# An antibody Fv against a clostridial HIT domain-containing protein

The binder covers a surface near the N-terminus of a HIT domain-containing protein from Clostridia. Here a short helix leads through a loop into a strand, placing a hydrophobic patch beside several charged side chains.

Target sequence: MDCIFCKIANGEIPSSKVYEDDKILAFNDLNPVAPYHILVIPKKHYASILDVPAEEMGIIADIHNAINTIAKEKGFDKTGFRIINNCGEDGGQEVKHIHYHVLAGKKLPNYEAEEK

Starting Fv: VH: DVQLQESGPSLVKPSQTLSLTCSVTGDSVSDGVWSWIRKFPGNRLEYMGFVLFNGVTNYNPSLKSRISITRDTSKNQYYLDLNSVTTEDTATYYCANYALSYWGQGTLVTVSA VL: DIVLTQSPATLSVTPGNSVSLSCRASQSIGKFLHWYQQKSHESPRLLIKYASQRLSGIPSRFSGSGSGTDFTLSINSVETEDFGMYFCQQNYEISITFGGGTKLEIK

Predicted starting complex, target first:
């Protein structure tokens, strides 16, 4: 598989790791937009949230459990954080392996529509 | 079945540049992350650095002023240059993938006048 | 840099006995700890990845355990081909480091 996130999960590509268990890997984004910008992925390849079979949706709970653990460990459980999952081109998904952005460590911008 | 093979001189004089080549077969240098490691007399291993598939490098801070890792994707090779060597750079040098699951056979480089 | 401290430096054992080799990290590294064997005149060989995952072809007498800062490689019923150097390695940070090694030798 030529997926860059699969290669990160199996150790073929270096990453600055934050959390790992049997199913989940979390690592720092190379181009952070906040003091904490963490990517959380399943180790198993799913192209997007739409590609997770209904019977495997437990993996999403595993991702959120990992995020809770990370938030407590880093201390932003007390100050707040934002979780973003982008799906498809209009959603801004750049890597076709499901991933969750966790942003924390500052007051995050309000959600606003782009102006022309 | 990925295979790696080191080549280069076995003797280098102090103050010169140590230059080694790693030839890769069974995988493409442009598709992975490729490392240099050395083992000193006394069996201490030191990770020297890597080159990514896009040419970006990361070096051991203790070597960063002296080390260069480059690649030639047309030859499917990557290279180590270590400048200003001293006798303390005498070691067996290995090339390996980043996961350190495939290693070359190693080449002993002696730094001596 | 993350420092990995291996102990003991040398471990003498009679074949058939079991041993445990220790690796301690200077900070928590989760399970990002890997074990290598290096015999004389050979390249290092990956035995165990992610603290406990034995590679295909590695005998079941090798096992790994631990997480965080304290890790153990166990060899049950040591065989004569097992003598050599054992190294731990971390890739929690992008800057890979190795432990100082444990020499396993015949008693």

Numbering runs sequentially along each chain, without an antibody numbering scheme. All structures and binding outcomes here are computed, and none is measured.

At the start, the heavy chain gathers around target Ile13 and Pro14, while the light chain lies mainly along target Ser15 to Glu20. Each mutant is built on the running best, initially the starting Fv.

## The Ile13–Pro14 patch and the Lys17 flank

The first mutant combines heavy-chain Leu52 to Ile with light-chain Lys31 to Gln and Asn91 to His. Leu52 grazes target Pro14, Lys31 brushes target Glu20 and Asp22, and the Asn91 backbone hydrogen-bonds to target Lys17. Together, the mutations render the binder far less potent in the prediction. No reliable pose emerges, and no single change can be blamed.

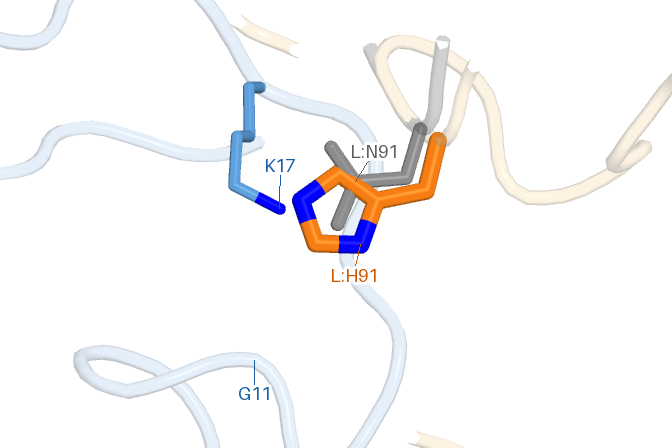
Light-chain Asn91 to His near target Gly11 and Lys17, with the old side chain gray, the new one orange and target residues blue. Only one of the repeated predictions is pictured each time, with dashes for its possible hydrogen bonds; some don't hold up in repeat predictions, and the text doesn't count them.

Heavy-chain Phe50 to Arg replaces a ring that rests on target Pro14. In this variant, the predicted hold on the target is much weaker. Its placement is uncertain, but a charged side chain probably suits proline's nonpolar ring poorly.

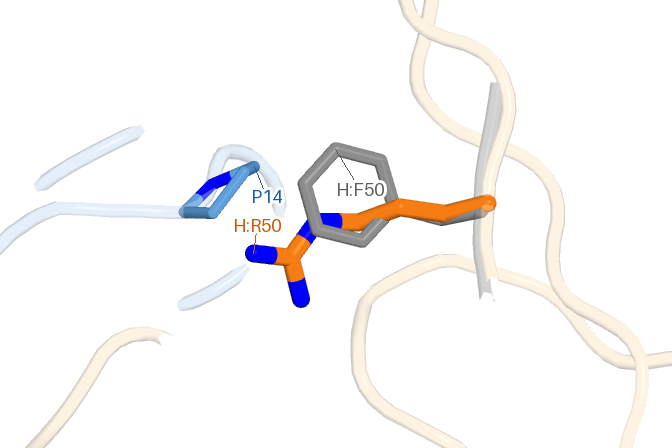
Heavy-chain Phe50 to Arg by target Pro14, overlaid on the earlier design's pose.

Heavy-chain Tyr98 to Met changes a residue lying against target Ile13 and Pro14. Judged against the running best, the modelled hold is looser. The pose is unresolved; flexible methionine may be a poor substitute for a flat ring.

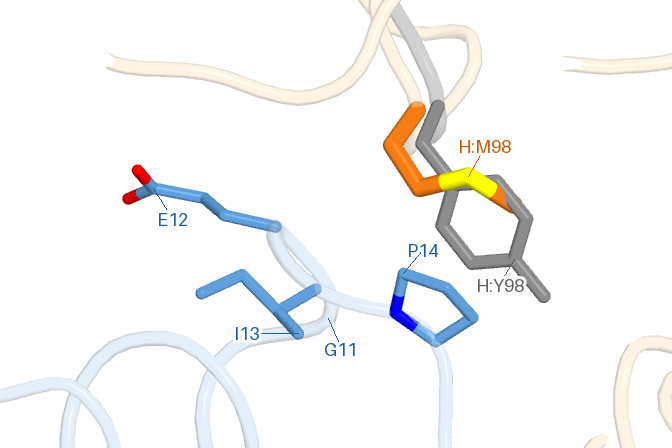
Heavy-chain Tyr98 to Met by target Gly11 to Pro14, overlaid on the earlier pose.

Heavy-chain Tyr98 to Leu comes with light-chain Phe32 to Asp and Tyr92 to Glu. Besides Tyr98's contacts, this involves Phe32's with target Lys17, Glu20 and Leu25, and Tyr92's with Lys17. Introduced together, they greatly impair predicted binding. No dependable pose results, and losing three aromatic surfaces plausibly outweighs any attraction of the acids to Lys17.

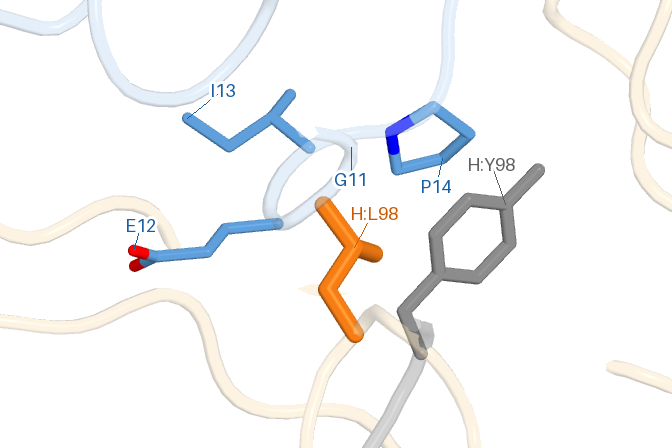
Heavy-chain Tyr98 to Leu near target Gly11 to Pro14.

Light-chain Phe32 to Tyr adds a hydroxyl to the ring touching target Lys17, Glu20 and Leu25. Once it is made, the binder is expected to grip more loosely than the running best. The model cannot place it securely; perhaps the hydroxyl lacks room or a partner.

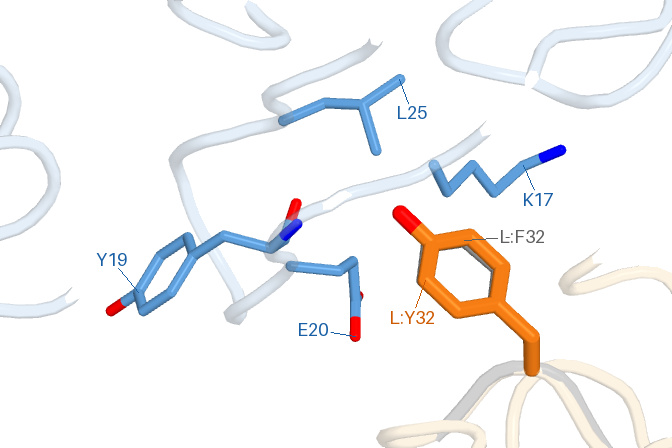
Light-chain Phe32 to Tyr by target Lys17, Tyr19, Glu20 and Leu25, overlaid on the earlier pose.

Heavy-chain Phe50 to Trp, Phe53 to Trp and Tyr98 to Arg alter the rings covering target Pro14, Ile13 and both, respectively. The set renders the binder much less potent by computation. With the pose in doubt, added bulk and added charge are both possible causes.

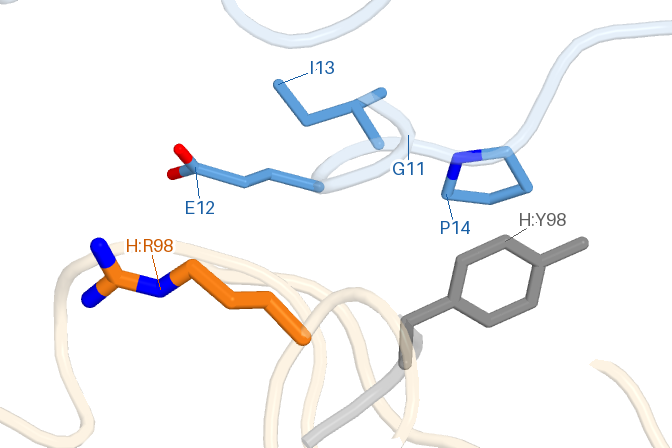
Heavy-chain Tyr98 to Arg by target Gly11 to Pro14, overlaid on the earlier pose.

Heavy-chain Phe53 to Ile joins light-chain Tyr50 to His and Tyr92 to Phe. Phe53 contacts target Ile13, Tyr50 skims target Ala9 to Gly11 and Glu20, and Tyr92 leans on target Lys17. In this variant, the predicted hold is essentially unchanged, and the running best stays. Ile53 has no lasting contact, but His50 meets target Asn10 and heavy-chain Leu52 settles on Pro14. Phe92 touches target Lys17 and Val18, with a backbone-to-backbone hydrogen bond to Lys17. Gains and losses may cancel.

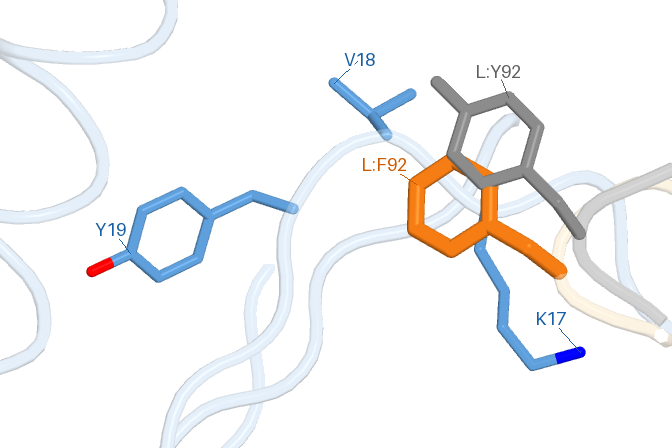
Light-chain Tyr92 to Phe near target Lys17, Val18 and Tyr19.

Heavy-chain Val33 to Asp and Phe50 to Tyr accompany light-chain Tyr92 to Val. Val33 sits on target Ile13 and Pro14, Phe50 on Pro14, and Tyr92 on target Lys17. Judged against the running best, the computed hold is looser. No trustworthy pose appears; an acid on the hydrophobic patch is one suspect, though it is not tested alone.

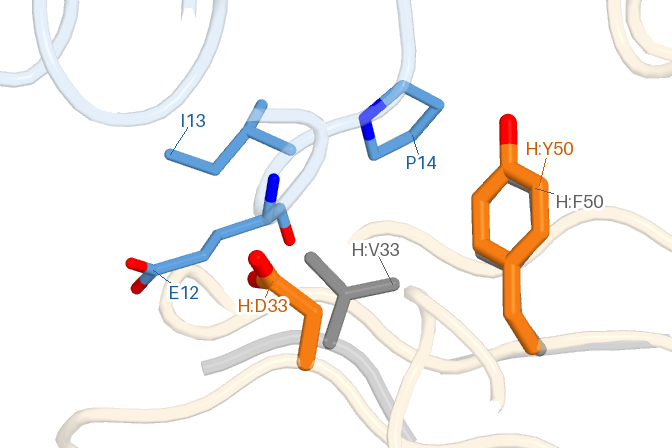
Heavy-chain Val33 to Asp and Phe50 to Tyr by target Glu12 to Pro14, overlaid on the earlier pose.

## CDR-L1 and the target strand

Light-chain Gly30 to Leu adds a side chain where there is no consistent target contact. When introduced, it improves predicted binding, and this mutant becomes the running best. Leu30 packs against target Tyr19, probably extending the interface over an uncovered aromatic surface.

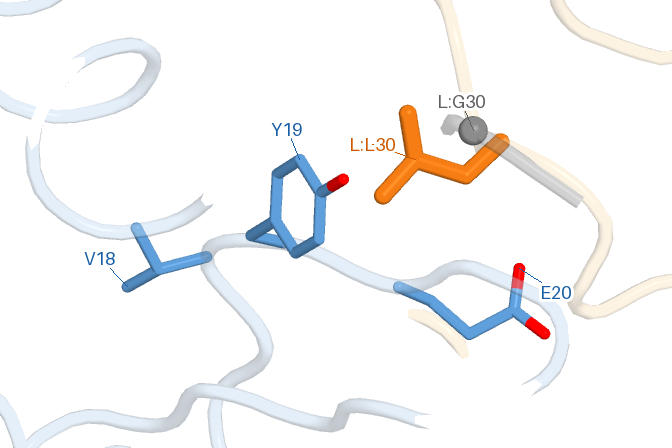
Light-chain Gly30 to Leu near target Val18, Tyr19 and Glu20.

## CDR-H3 and the target loop

Heavy-chain Tyr98 to His puts a smaller ring in place of the one on target Ile13 and Pro14. Once it is made, the binder is predicted to grip far more loosely. The pose is indeterminate, but a small, polar ring apparently cannot replace tyrosine's broad face.

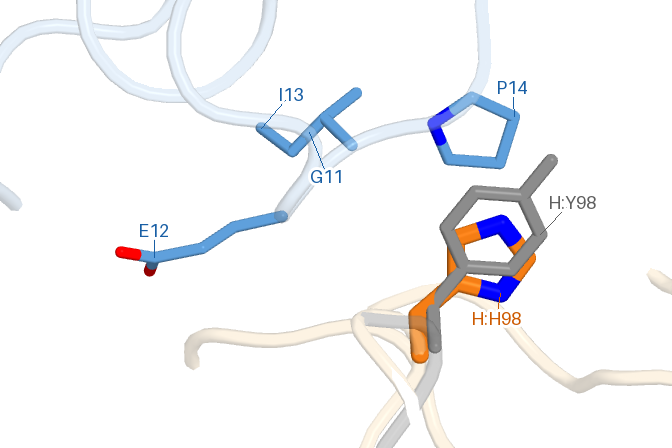
Heavy-chain Tyr98 to His by target Gly11 to Pro14, overlaid on the earlier pose.

Heavy-chain Ala99 to Leu enlarges a residue that only grazes target Gly11 and Glu12. It renders the binder far less potent in the model. No settled pose is found, and leucine may simply not fit so close to the loop.

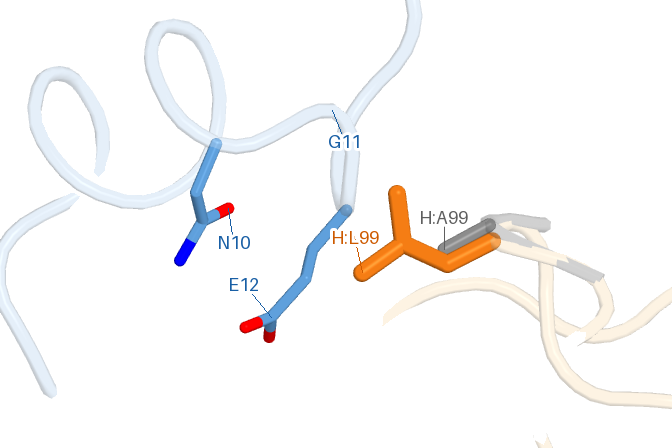
Heavy-chain Ala99 to Leu by target Asn10, Gly11 and Glu12, overlaid on the earlier pose.

## CDR-L3 and target Lys17

Light-chain Tyr92 to Lys replaces a residue that, in the running best, packs against target Lys17 and shares a backbone-to-backbone hydrogen bond with it. In this variant, the predicted hold is much stronger, making it the running best. Lys92 keeps that bond and adds another to the Lys17 backbone. Light-chain Glu93 now hydrogen-bonds to target Ser16, and heavy-chain Phe53 reaches target Ile4. The gain may come from these extra anchors and a better-seated interface.

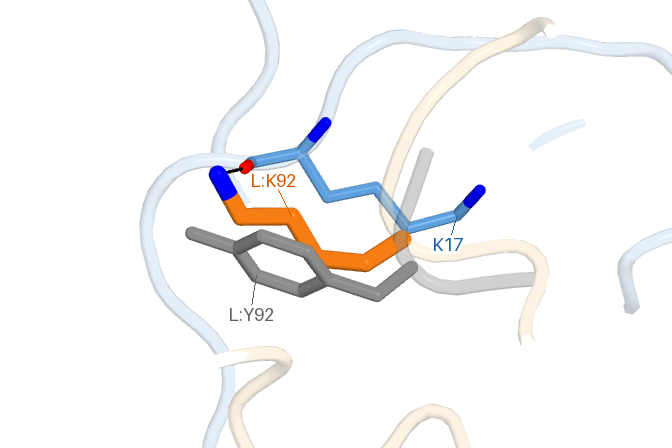
Light-chain Tyr92 to Lys near target Lys17.

Light-chain Asn91 to Arg changes the neighbor whose backbone hydrogen-bonds to target Lys17. Judged against the running best, the modelled hold is far looser. The bond survives and Lys92 packs against Lys17, but light-chain Leu30 loses target Tyr19. A long, positive side chain near Lys17 may unsettle the light chain's fit.

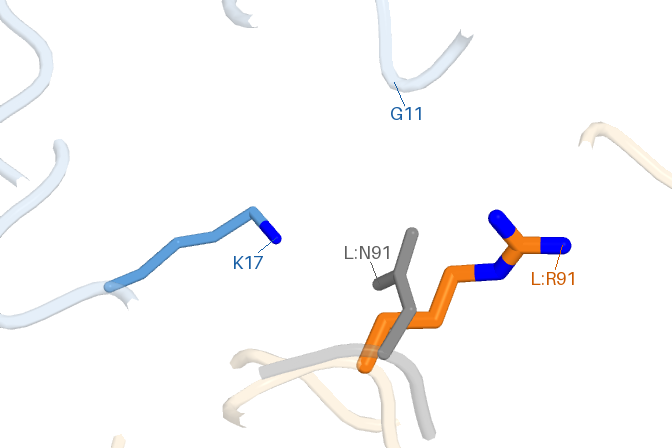
Light-chain Asn91 to Arg near target Gly11 and Lys17.

## CDR-H3 and the interface margins

Heavy-chain Tyr98 to Ile swaps the ring on target Ile13 and Pro14 for a branched side chain. When introduced, it impairs predicted binding. Ile98 touches target Glu12 and Pro14 but misses Ile13, suggesting that hydrophobicity without tyrosine's reach is insufficient.

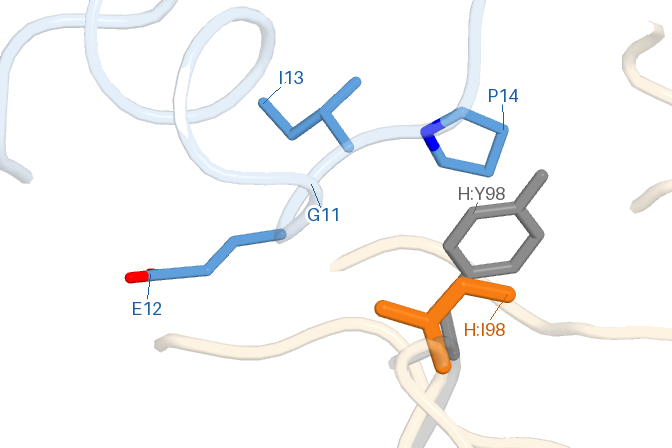
Heavy-chain Tyr98 to Ile near target Gly11 to Pro14.

Light-chain Leu55 to Val shortens a CDR-L2 residue with no regular target contact. Once it is made, the binder is expected to grip about as tightly as the running best, which is retained. Val55 also stays clear of the target, which probably explains the indifference.

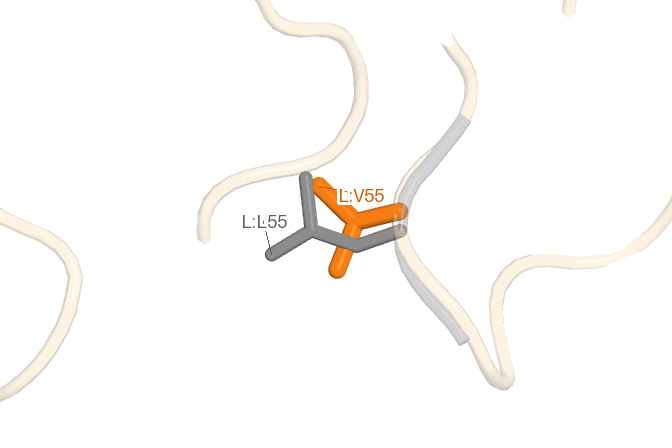
Light-chain Leu55 to Val, with no target residue close enough to draw.

Heavy-chain Val56 to Asn comes with light-chain Lys31 to Arg and Asn91 to Asp. Val56 has no stable contact, Lys31 brushes target Glu20, and the Asn91 backbone bonds to target Lys17. The combination renders the binder more potent in the prediction and is carried forward. Arg31 forms salt bridges with target Glu20 and Asp22, though it also approaches the like charge of target Lys43. Asp91 keeps the backbone bond, Asn56 remains out of contact, and heavy-chain Phe53 loses target Ile4. The salt bridges are a plausible cause, but no mutant isolates them.

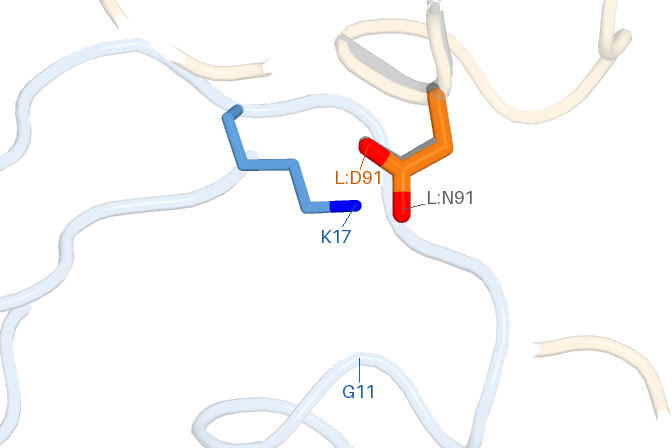
Light-chain Asn91 to Asp near target Gly11 and Lys17.

## The assembled interface

This last mutant is the best overall, with a confidently modelled interface and far stronger predicted binding than the start. It carries heavy-chain Asn56 and light-chain Leu30, Arg31, Asp91 and Lys92.

Final Fv: VH: DVQLQESGPSLVKPSQTLSLTCSVTGDSVSDGVWSWIRKFPGNRLEYMGFVLFNGNTNYNPSLKSRISITRDTSKNQYYLDLNSVTTEDTATYYCANYALSYWGQGTLVTVSA VL: DIVLTQSPATLSVTPGNSVSLSCRASQSILRFLHWYQQKSHESPRLLIKYASQRLSGIPSRFSGSGSGTDFTLSINSVETEDFGMYFCQQDKEISITFGGGTKLEIK

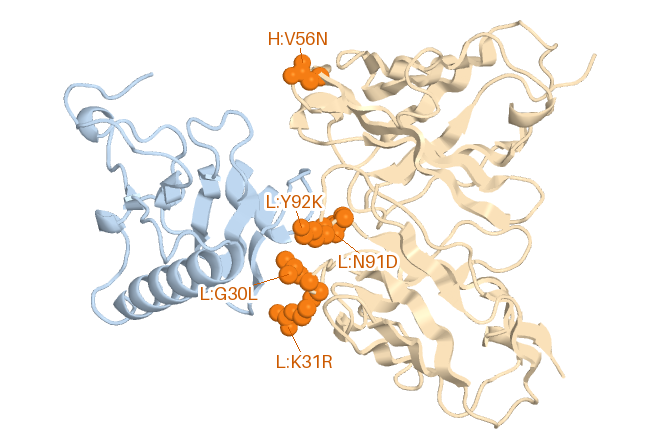
The final complex, with the target pale blue, the binder pale orange and side chains that differ from the start as orange spheres.

On target Ile13 and Pro14, the predictions favor a nonpolar cover: heavy-chain Val33, Phe50, Leu52, Phe53 and Tyr98, plus light-chain Ile94. Tyr98 outperforms every replacement tried, and neighboring Ala99 appears to need to stay small.

Along the target's loop and strand, they favor hydrogen bonds from light-chain positions 91 to 93 to Ser16 and Lys17, with lysine at 92. They also favor light-chain Phe32 against target Lys17 and Glu20, Leu30 on target Tyr19 and, more tentatively, Arg31 facing target Glu20 and Asp22.

The predictions argue against charge on the hydrophobic patch, tyrosine at light-chain 32 and arginine at light-chain 91.